# Designing a minibinder against an HNH endonuclease motif protein

The surface covered by the binder was a patch of helices and loops on an HNH endonuclease signature motif containing protein from Actinomycetes. It mixed tryptophan rings and a methionine with acidic side chains and exposed backbone.

Target sequence: MTASDRFWSKVAGDSVEQCWLWQAATNNFGYGRFSVPGRASGYVMAHRWAYEQMRADIPVQLVLDHLCQNPTCVNPWHLEPVSRRVNALRGRLWESEKTHCAQGHPYDNTNTRRTKRGHRACRTCTTEGVRRWRARQALLAP

Starting binder, 71 residues: MPKTIEELLALIDEKVAEIKAAGLSPAEQREAVSELSKEVTREANEENGGDMEYIAAIGNRFHAVRKTLPQ

Predicted structure:
């Protein structure tokens, strides 16, 4: 069994337009790991392996960004080689573009607290003000 | 009938030969080979229901092809 046969047996997908999902081991961030003999770590990132098989060599200084936002995807046409700086910047821009917290509360002036590291925190989640705020909005309706 | 893997690989080699003969810069050849890989993959997925034996053969061949392209 070749490395290629072993790799693709762990992938689910059926068109170039859709995500090709890694079905085996992942790291804590959801990126697939592919076991490769002779590597110091014992593995390579699955999406990097797939990209270099089907699409192009990745310059050593670049990392792959998932355009589909799905870390288990190994579809080479959902991946873009970018600098580590660009990858980090896109992560910060994605976080900064959120208009609401994970529970759906808005990051407006009254609900936003900044941590000492500059991250936003939702006041409603920490103070249980959501019920009171919603009740006030209902009472203020025309 | 869908192509066999052997027939598909022969088609890839024919198309790669056309790309190499087209008078393209090295960067343009690499781009054309990458686009060919996408189109061959699309066609194989449509004809074979996403059978990963075809994807493996395509990937192996294009990986080898890229080693033959000019710098």
């Amino acid at each position: 069994m070749t490395a290629s046969d072993r790799f693709w047996s762990k992938v689910a997908g059926d068109s170039v337009e859709q995500c090709w999902l890694w079905q085996a081991a992942t790291n804590n961030f959801g990126y697939g790991r592919f076991s490769v003999p002779g590597r110091a770590s014992g593995y390579v990132m699955a999406h990097r392996w797939a990209y270099e098989q089907m699409r192009a060599d990745i310059p050593v200084q670049l990392v792959l960004d998932h355009l589909c936002q799905n870390p288990t995807c190994v579809n080479p046409w959902h991946l873009e080689p970018v600098s580590r700086r660009v990858n980090a910047l896109r992560g910060r821009l994605w976080e900064s573009e959120k208009t609401h917290c994970a529970q759906g509360h808005p990051y407006d002036n009254t609900n936003t607290r900044r941590t000492k590291r500059g991250h936003r925190a939702c006041r409603t989640c920490t103070t249980e003000g959501v019920r009171r705020w919603r009740a006030r909005q209902a009472l203020l309706a025309p | 009938m869908p192509k066999t893997i052997e027939e598909l690989l022969a088609l890839i080699d024919e198309k790669v030969a056309e790309i190499k003969a087209a008078g393209l810069s090295p960067a343009e050849q690499r781009e054309a080979v990458s686009e060919l890989s996408k189109e061959v993959t699309r066609e194989a997925n449509e004809e074979n229901g996403g059978d990963m034996e075809y994807i493996a053969a395509i990937g192996n061949r294009f990986h080898a092809v890229r080693k033959t392209l000019p710098q």

The binder's second helix lay against the target's Asp14 to Glu17 loop, Trp20, Met54 and Trp77. Its third helix ran from the target's Ser4 and Trp8 to the stretch beginning at Glu52. All structures and effects on binding described here were computed rather than measured. Each variant was built on the best design so far and compared with it.

## G59A

Introduced into this binder, G59A was a large setback for predicted binding. Gly59, in the third helix, had only grazed the target's Gln53 and Met54, whereas the alanine packed against Trp8 and Met54. Elsewhere, binder Arg42 lost target Val16, and binder Met52 lost target Trp8. The added methyl group may have shifted the binder at its neighbours' expense. The starting design was kept.

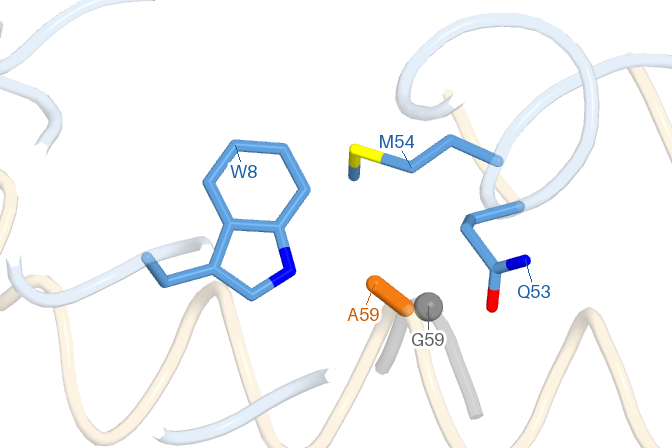
G59A near the target's Trp8, Gln53 and Met54, with the old side chain gray, the new one orange and target residues blue. The close-ups each come from a single predicted structure, whose polar contacts are dashed; the discussion ignores those that don't recur across predictions.

## T41V and G59A

The T41V/G59A variant lost much of its predicted affinity. Thr41, in the second helix, had rested against the target's Trp20, Met54 and Trp77. Valine has a similar shape but no hydroxyl group. No reliable complex emerged, and since G59A was already damaging alone, little could be concluded about the valine.

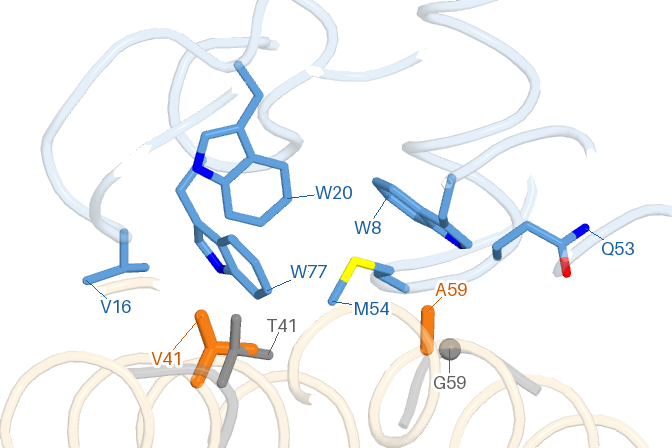
T41V and G59A with the target's Trp8, Trp20, Met54 and Trp77.

## A56V and G59A

For modelled binding to the target, A56V with G59A was very harmful. The binder's Ala56 had touched the target's Trp8, so both edits added bulk near the same ring. Crowding was plausible, but the variant's placement was too uncertain to show it.

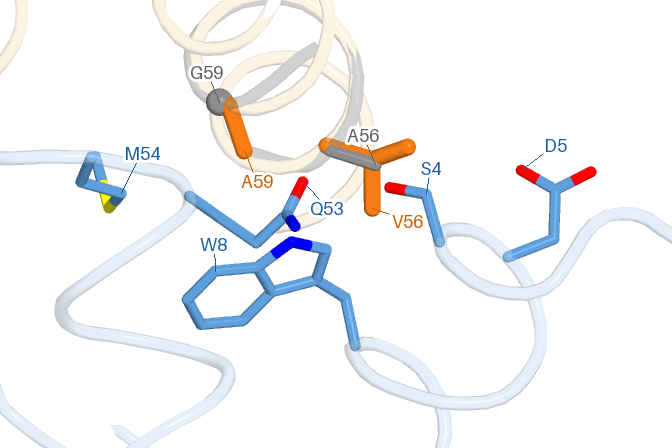
A56V and G59A near the target's Ser4, Trp8 and Met54.

## N60Q and R66T

Under N60Q and R66T, the expected affinity fell steeply. In the third helix, Asn60 had hydrogen-bonded to the target's Ser4. Binder Arg66 had bonded to the backbone of target Glu52 and Gln53 while lying against Arg55 and Ala56. Glutamine lengthens the amide's reach, and threonine is far shorter than arginine. Either could have disrupted these bonds, but no dependable structure was obtained.

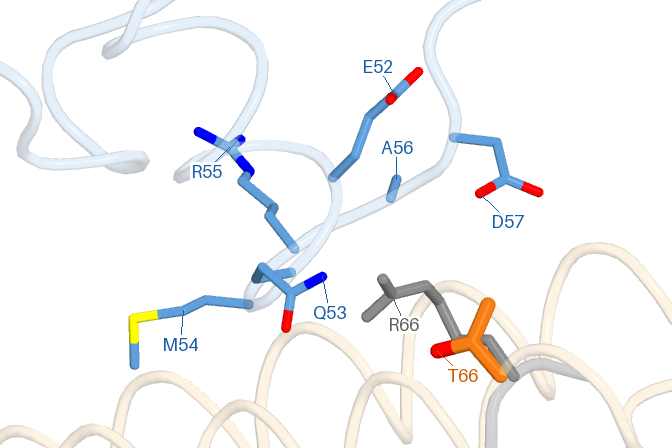
R66T, laid onto the earlier design's pose, beside target residues Glu52 to Asp57.

## H63D

H63D was a major setback for computed binding. His63, in the third helix, had packed against the target's Gln53, and the aspartate variant could not be placed with confidence. Removing the ring and bringing a negative charge near the target's Glu52 were both plausible causes.

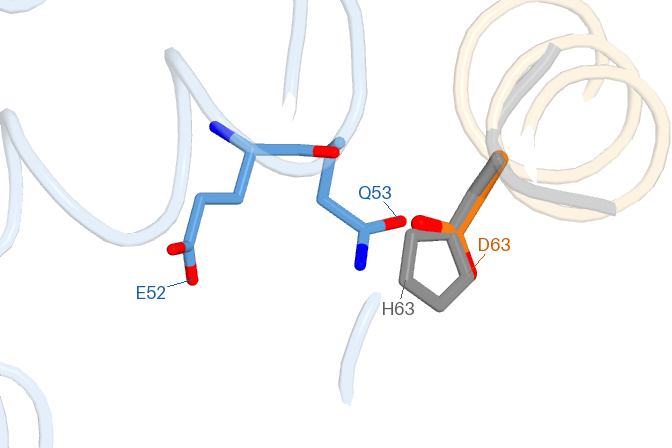
H63D, laid onto the earlier design's pose, with the target's Glu52 and Gln53.

## I55Y and N60F

The I55Y/N60F variant was predicted to bind far more weakly. Binder Ile55 had fitted against the target's Trp8 and Met54, and binder Asn60 had bonded to target Ser4. Both became bulky aromatics, and phenylalanine cannot replace an amide's hydrogen bond. The binding geometry was left unresolved, and the two effects could not be separated.

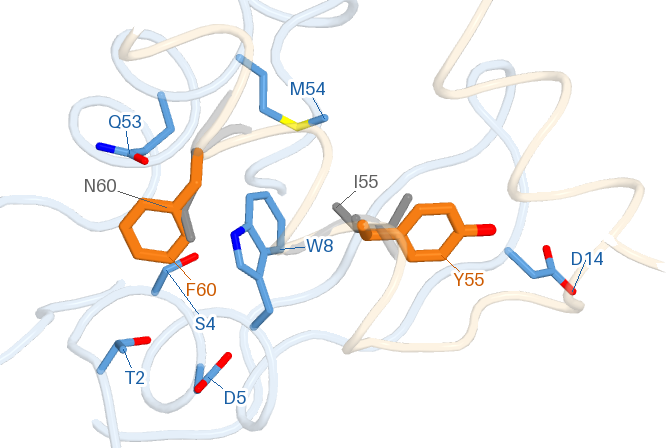
I55Y and N60F, laid onto the earlier design's pose, near the target's Ser4, Trp8 and Met54.

## M52V and G59L

M52V with G59L was strongly detrimental to predicted binding. Met52, in the third helix, had lain against the target's Trp8, Val11 and Gly13. Valine shortened that side chain, while leucine put a large group where the binder had only glycine. Leucine may not have fitted, although no trustworthy complex was available to confirm this.

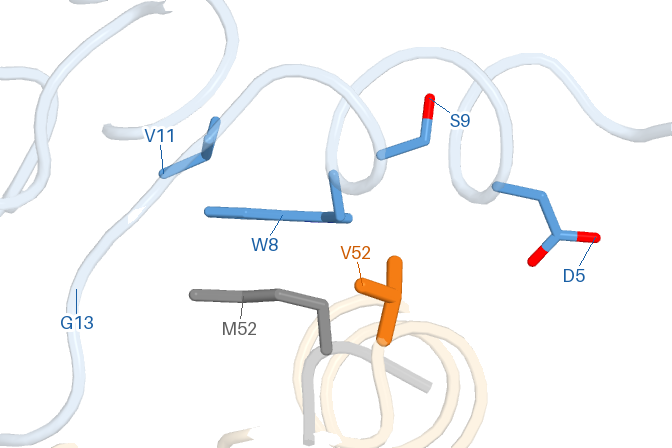
M52V, laid onto the earlier design's pose, with the target's Trp8, Val11 and Gly13.

## A56W and R66M

Under A56W and R66M, the modelled affinity dropped sharply. Tryptophan greatly enlarged the binder's Ala56 beside target Trp8. Methionine kept much of binder Arg66's length, but lacked the charged tip that could donate hydrogen bonds to the target's backbone. The variant had no convincing placement, so the loss could not be assigned to either edit.

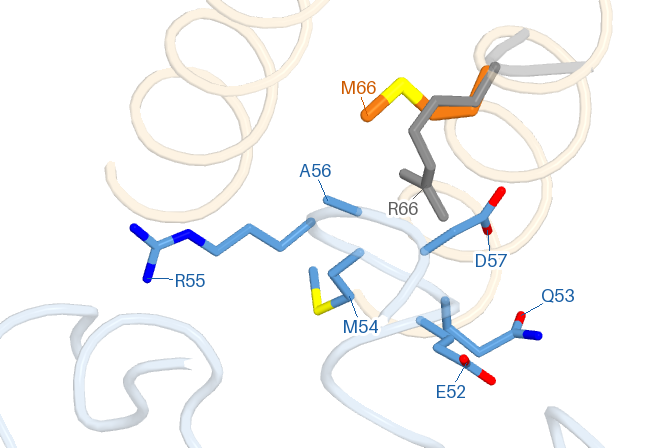
R66M, laid onto the earlier design's pose, beside target residues Glu52 to Asp57.

## M52K and G59A

Introduced together, M52K and G59A were an improvement for predicted binding. Where binder Met52 had only packed, lysine hydrogen-bonded to the backbone of the target's Val11 and Gly13. Binder Ala59 again met target Trp8 and Met54. The binder's Asn45 and the backbone of its Gly50 also gained hydrogen bonds to target Asp14.

G59A had done badly alone, so replacing Met52 changed the outcome in that background, perhaps by letting the helix settle with the extra methyl group. M52K was not tried alone, which left the alanine's contribution unknown. Both edits were carried forward in the new best design so far.

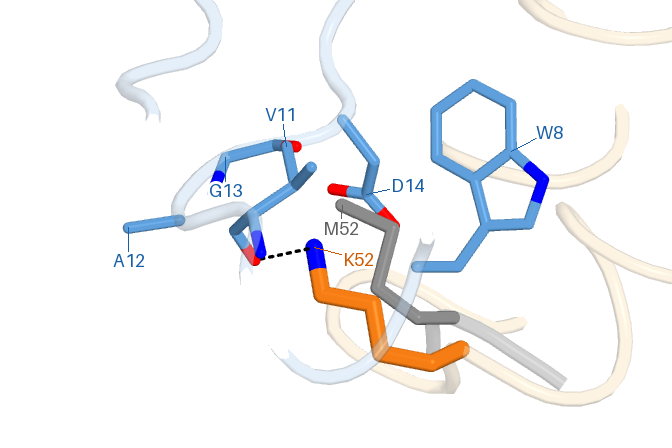
M52K beside the target's Trp8 and the loop from Val11 to Asp14.

## H63D on the M52K/G59A design

This H63D variant lost a great deal of expected affinity. By now, binder His63 both packed against target Gln53 and shared a backbone-to-backbone hydrogen bond with it. Aspartate again gave no reliable complex. It has the same backbone groups as histidine, so the repeated loss pointed to its short, acidic side chain.

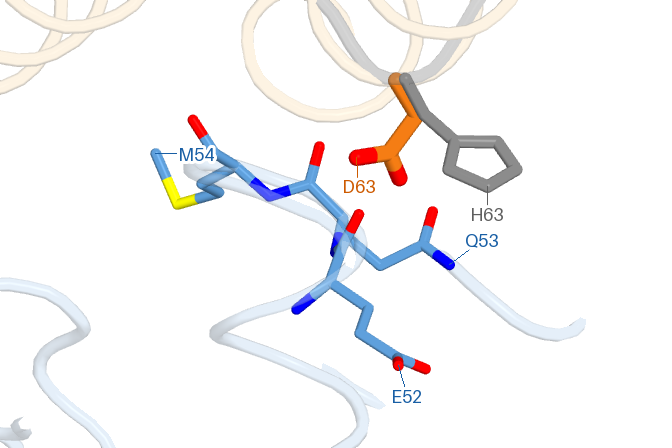
H63D, laid onto the earlier design's pose, with the target's Glu52, Gln53 and Met54.

## N45M

For computed binding to the target, N45M was beneficial. Asn45, in the second helix, had packed against the target's Asp14 and Ser15 and hydrogen-bonded to Asp14. Methionine kept the packing and also reached Trp20. The hydrogen bond was lost, as was the one from binder Gly50's backbone to target Asp14. A flexible, nonpolar chain against the tryptophan apparently outweighed polar bonds that had to compete with water. N45M joined the best design so far.

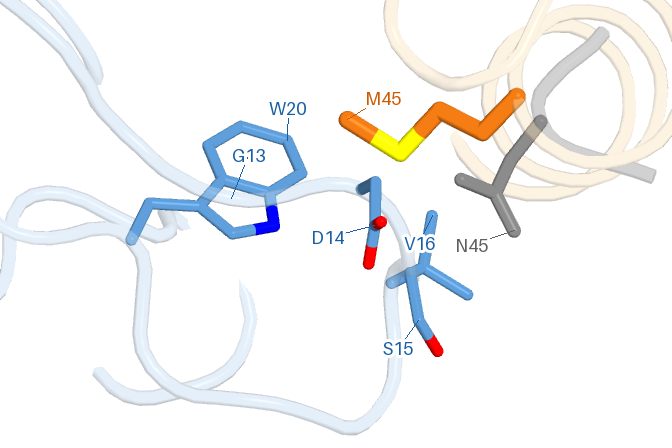
N45M with the target's Asp14, Ser15 and Trp20.

## G49A

Under G49A, the predicted affinity hardly moved. Gly49, in a binder loop, had only brushed the target's Asp14, and alanine made no lasting contact. Binder His63 gained a hydrogen bond to the backbone of target Glu52, without evident benefit. Position 49 seemed peripheral, and glycine was retained.

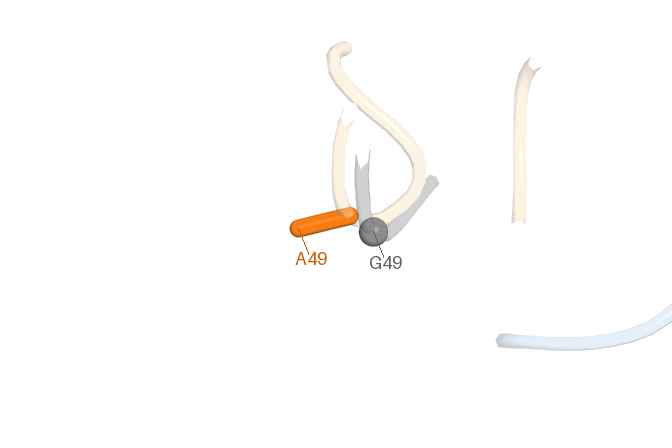
G49A, with no target residue close enough to be drawn.

## K38R

K38R was an essentially neutral change for modelled binding. Lys38, in the second helix, had lain against the target's Trp77, and arginine did the same. Both offer a long, positively charged side chain that can rest along an aromatic ring, which probably made them interchangeable. Lysine stayed.

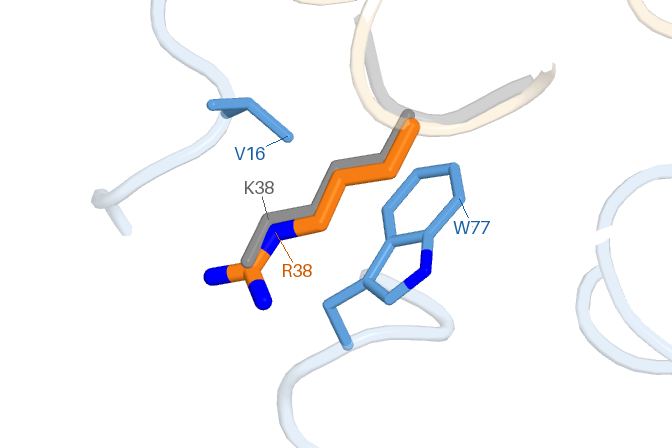
K38R with the target's Val16 and Trp77.

## M45S and A56V

The M45S/A56V variant lost predicted affinity. Serine at binder position 45 hydrogen-bonded to the side chain and backbone of target Asp14, but gave up methionine's contacts with Ser15 and Trp20. Valine at binder position 56 kept target Trp8, while losing alanine's packing and backbone hydrogen bond with Ser4. Binder Gly50 regained its bond to target Asp14, and binder Ile55 reached target Trp20.

These gains did not compensate. The result agreed with a preference for methionine at position 45, although the valine could also have been responsible. Neither edit was kept.

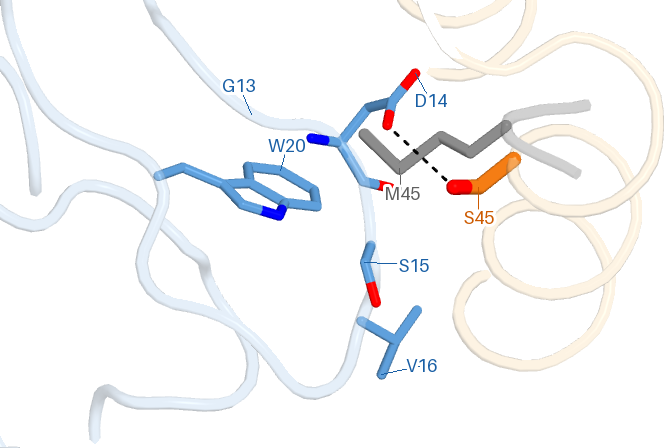
M45S with the target's Asp14, Ser15 and Trp20.

## K52V

For expected binding, K52V made little difference. Binder Lys52 had packed against target Trp8 and bonded to the backbone of Val11. Valine lost that bond but packed against Trp8 and Ser9. Lysine's charge and hydrogen bonding were therefore apparently dispensable, and its earlier benefit may have owed something to removing methionine. The result also cast suspicion on the leucine in M52V/G59L, though that background differed. Lysine remained.

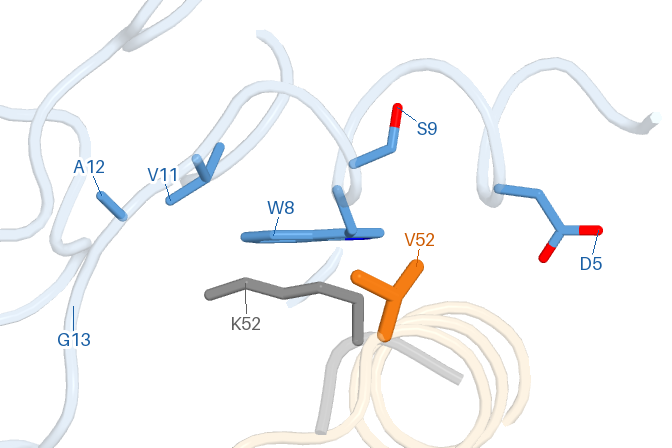
K52V near the target's Trp8, Ser9 and Val11.

## S37M and A56R

Under S37M and A56R, the computed affinity fell a long way. Ser37, in the second helix, had hydrogen-bonded to the backbone of target Met54. Methionine lost that bond, though it packed against Met54 and still touched Trp77. Arginine at binder position 56 formed a salt bridge with target Asp5 and kept the packing with Ser4 and Trp8, but the backbone bond to Ser4 disappeared.

Elsewhere, binder Thr41 and Ala59 both lost target Met54, and binder His63 lost its backbone bond to target Gln53. One or both larger side chains may have pried the helices away, at a cost the salt bridge could not repay. Both edits were dropped.

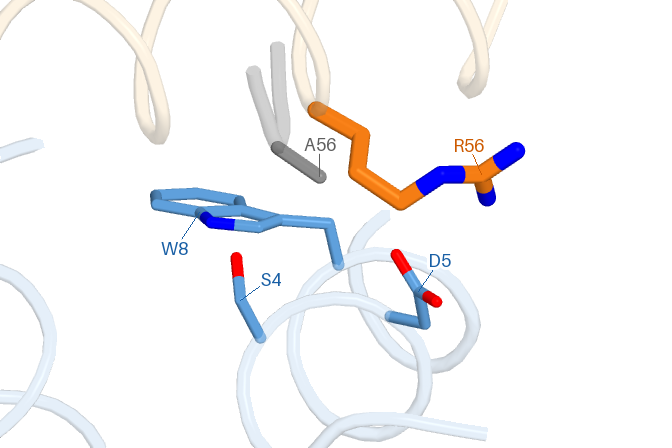
A56R with the target's Ser4, Asp5 and Trp8.

## H63Y

Introduced into this binder, H63Y left predicted binding about the same. Like binder His63, tyrosine packed against target Gln53 and kept the backbone-to-backbone hydrogen bond. Set beside the aspartate results, this suggested that the position accepted a flat ring without needing histidine specifically. Histidine was retained.

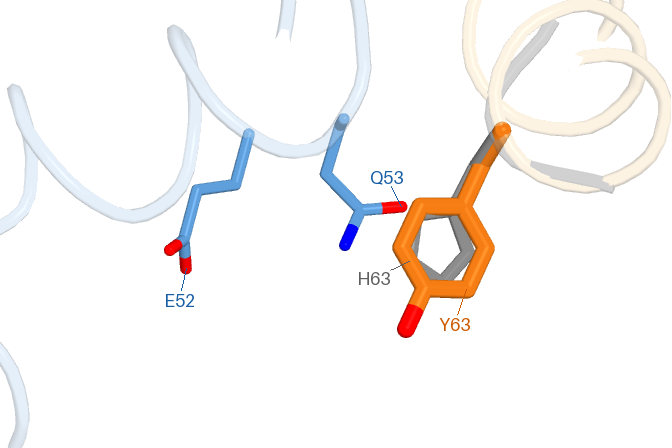
H63Y with the target's Glu52 and Gln53.

## The final design

The best design overall carried N45M, M52K and G59A. It was predicted to bind far better than the starting design, with a confidently modelled interface.

Final sequence: MPKTIEELLALIDEKVAEIKAAGLSPAEQREAVSELSKEVTREAMEENGGDKEYIAAIANRFHAVRKTLPQ

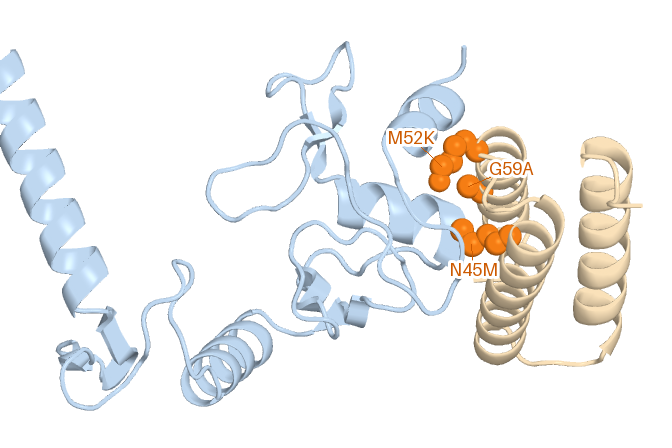
The final complex, with the target pale blue, the binder pale orange and the side chains that differ from the start as orange spheres.

## What the predictions favored on this target

Along the binder's second helix, the predictions favored methionine at position 45, reaching the target's Trp20, over asparagine. Either lysine or arginine served at position 38 against target Trp77. Binder Ser37 and Thr41 held target Met54, and binder Arg42 formed a salt bridge with target Glu17, though none was changed alone.

In the third helix, binder positions 52, 55, 56 and 59 surrounded target Trp8. Lysine or valine suited position 52, and Ala59 did well only once Met52 was gone. Ile55 and the small Ala56 were the safest choices, since every enlargement fared worse, although always alongside another edit. Position 63 favored a ring, histidine or tyrosine, against target Gln53. Binder Asn60 bonded to target Ser4, and binder Arg66 to the backbone of target Glu52 and Gln53, with a salt bridge to Asp57. Both appeared worth keeping, again on the evidence of paired edits.

The predictions argued against aspartate at binder position 63, against pairing Ala59 with Met52, and, more tentatively, against bulky side chains at positions 37, 55, 56, 59 and 60. A new hydrogen bond or salt bridge was no assurance of better predicted binding when it came at the cost of the surrounding fit.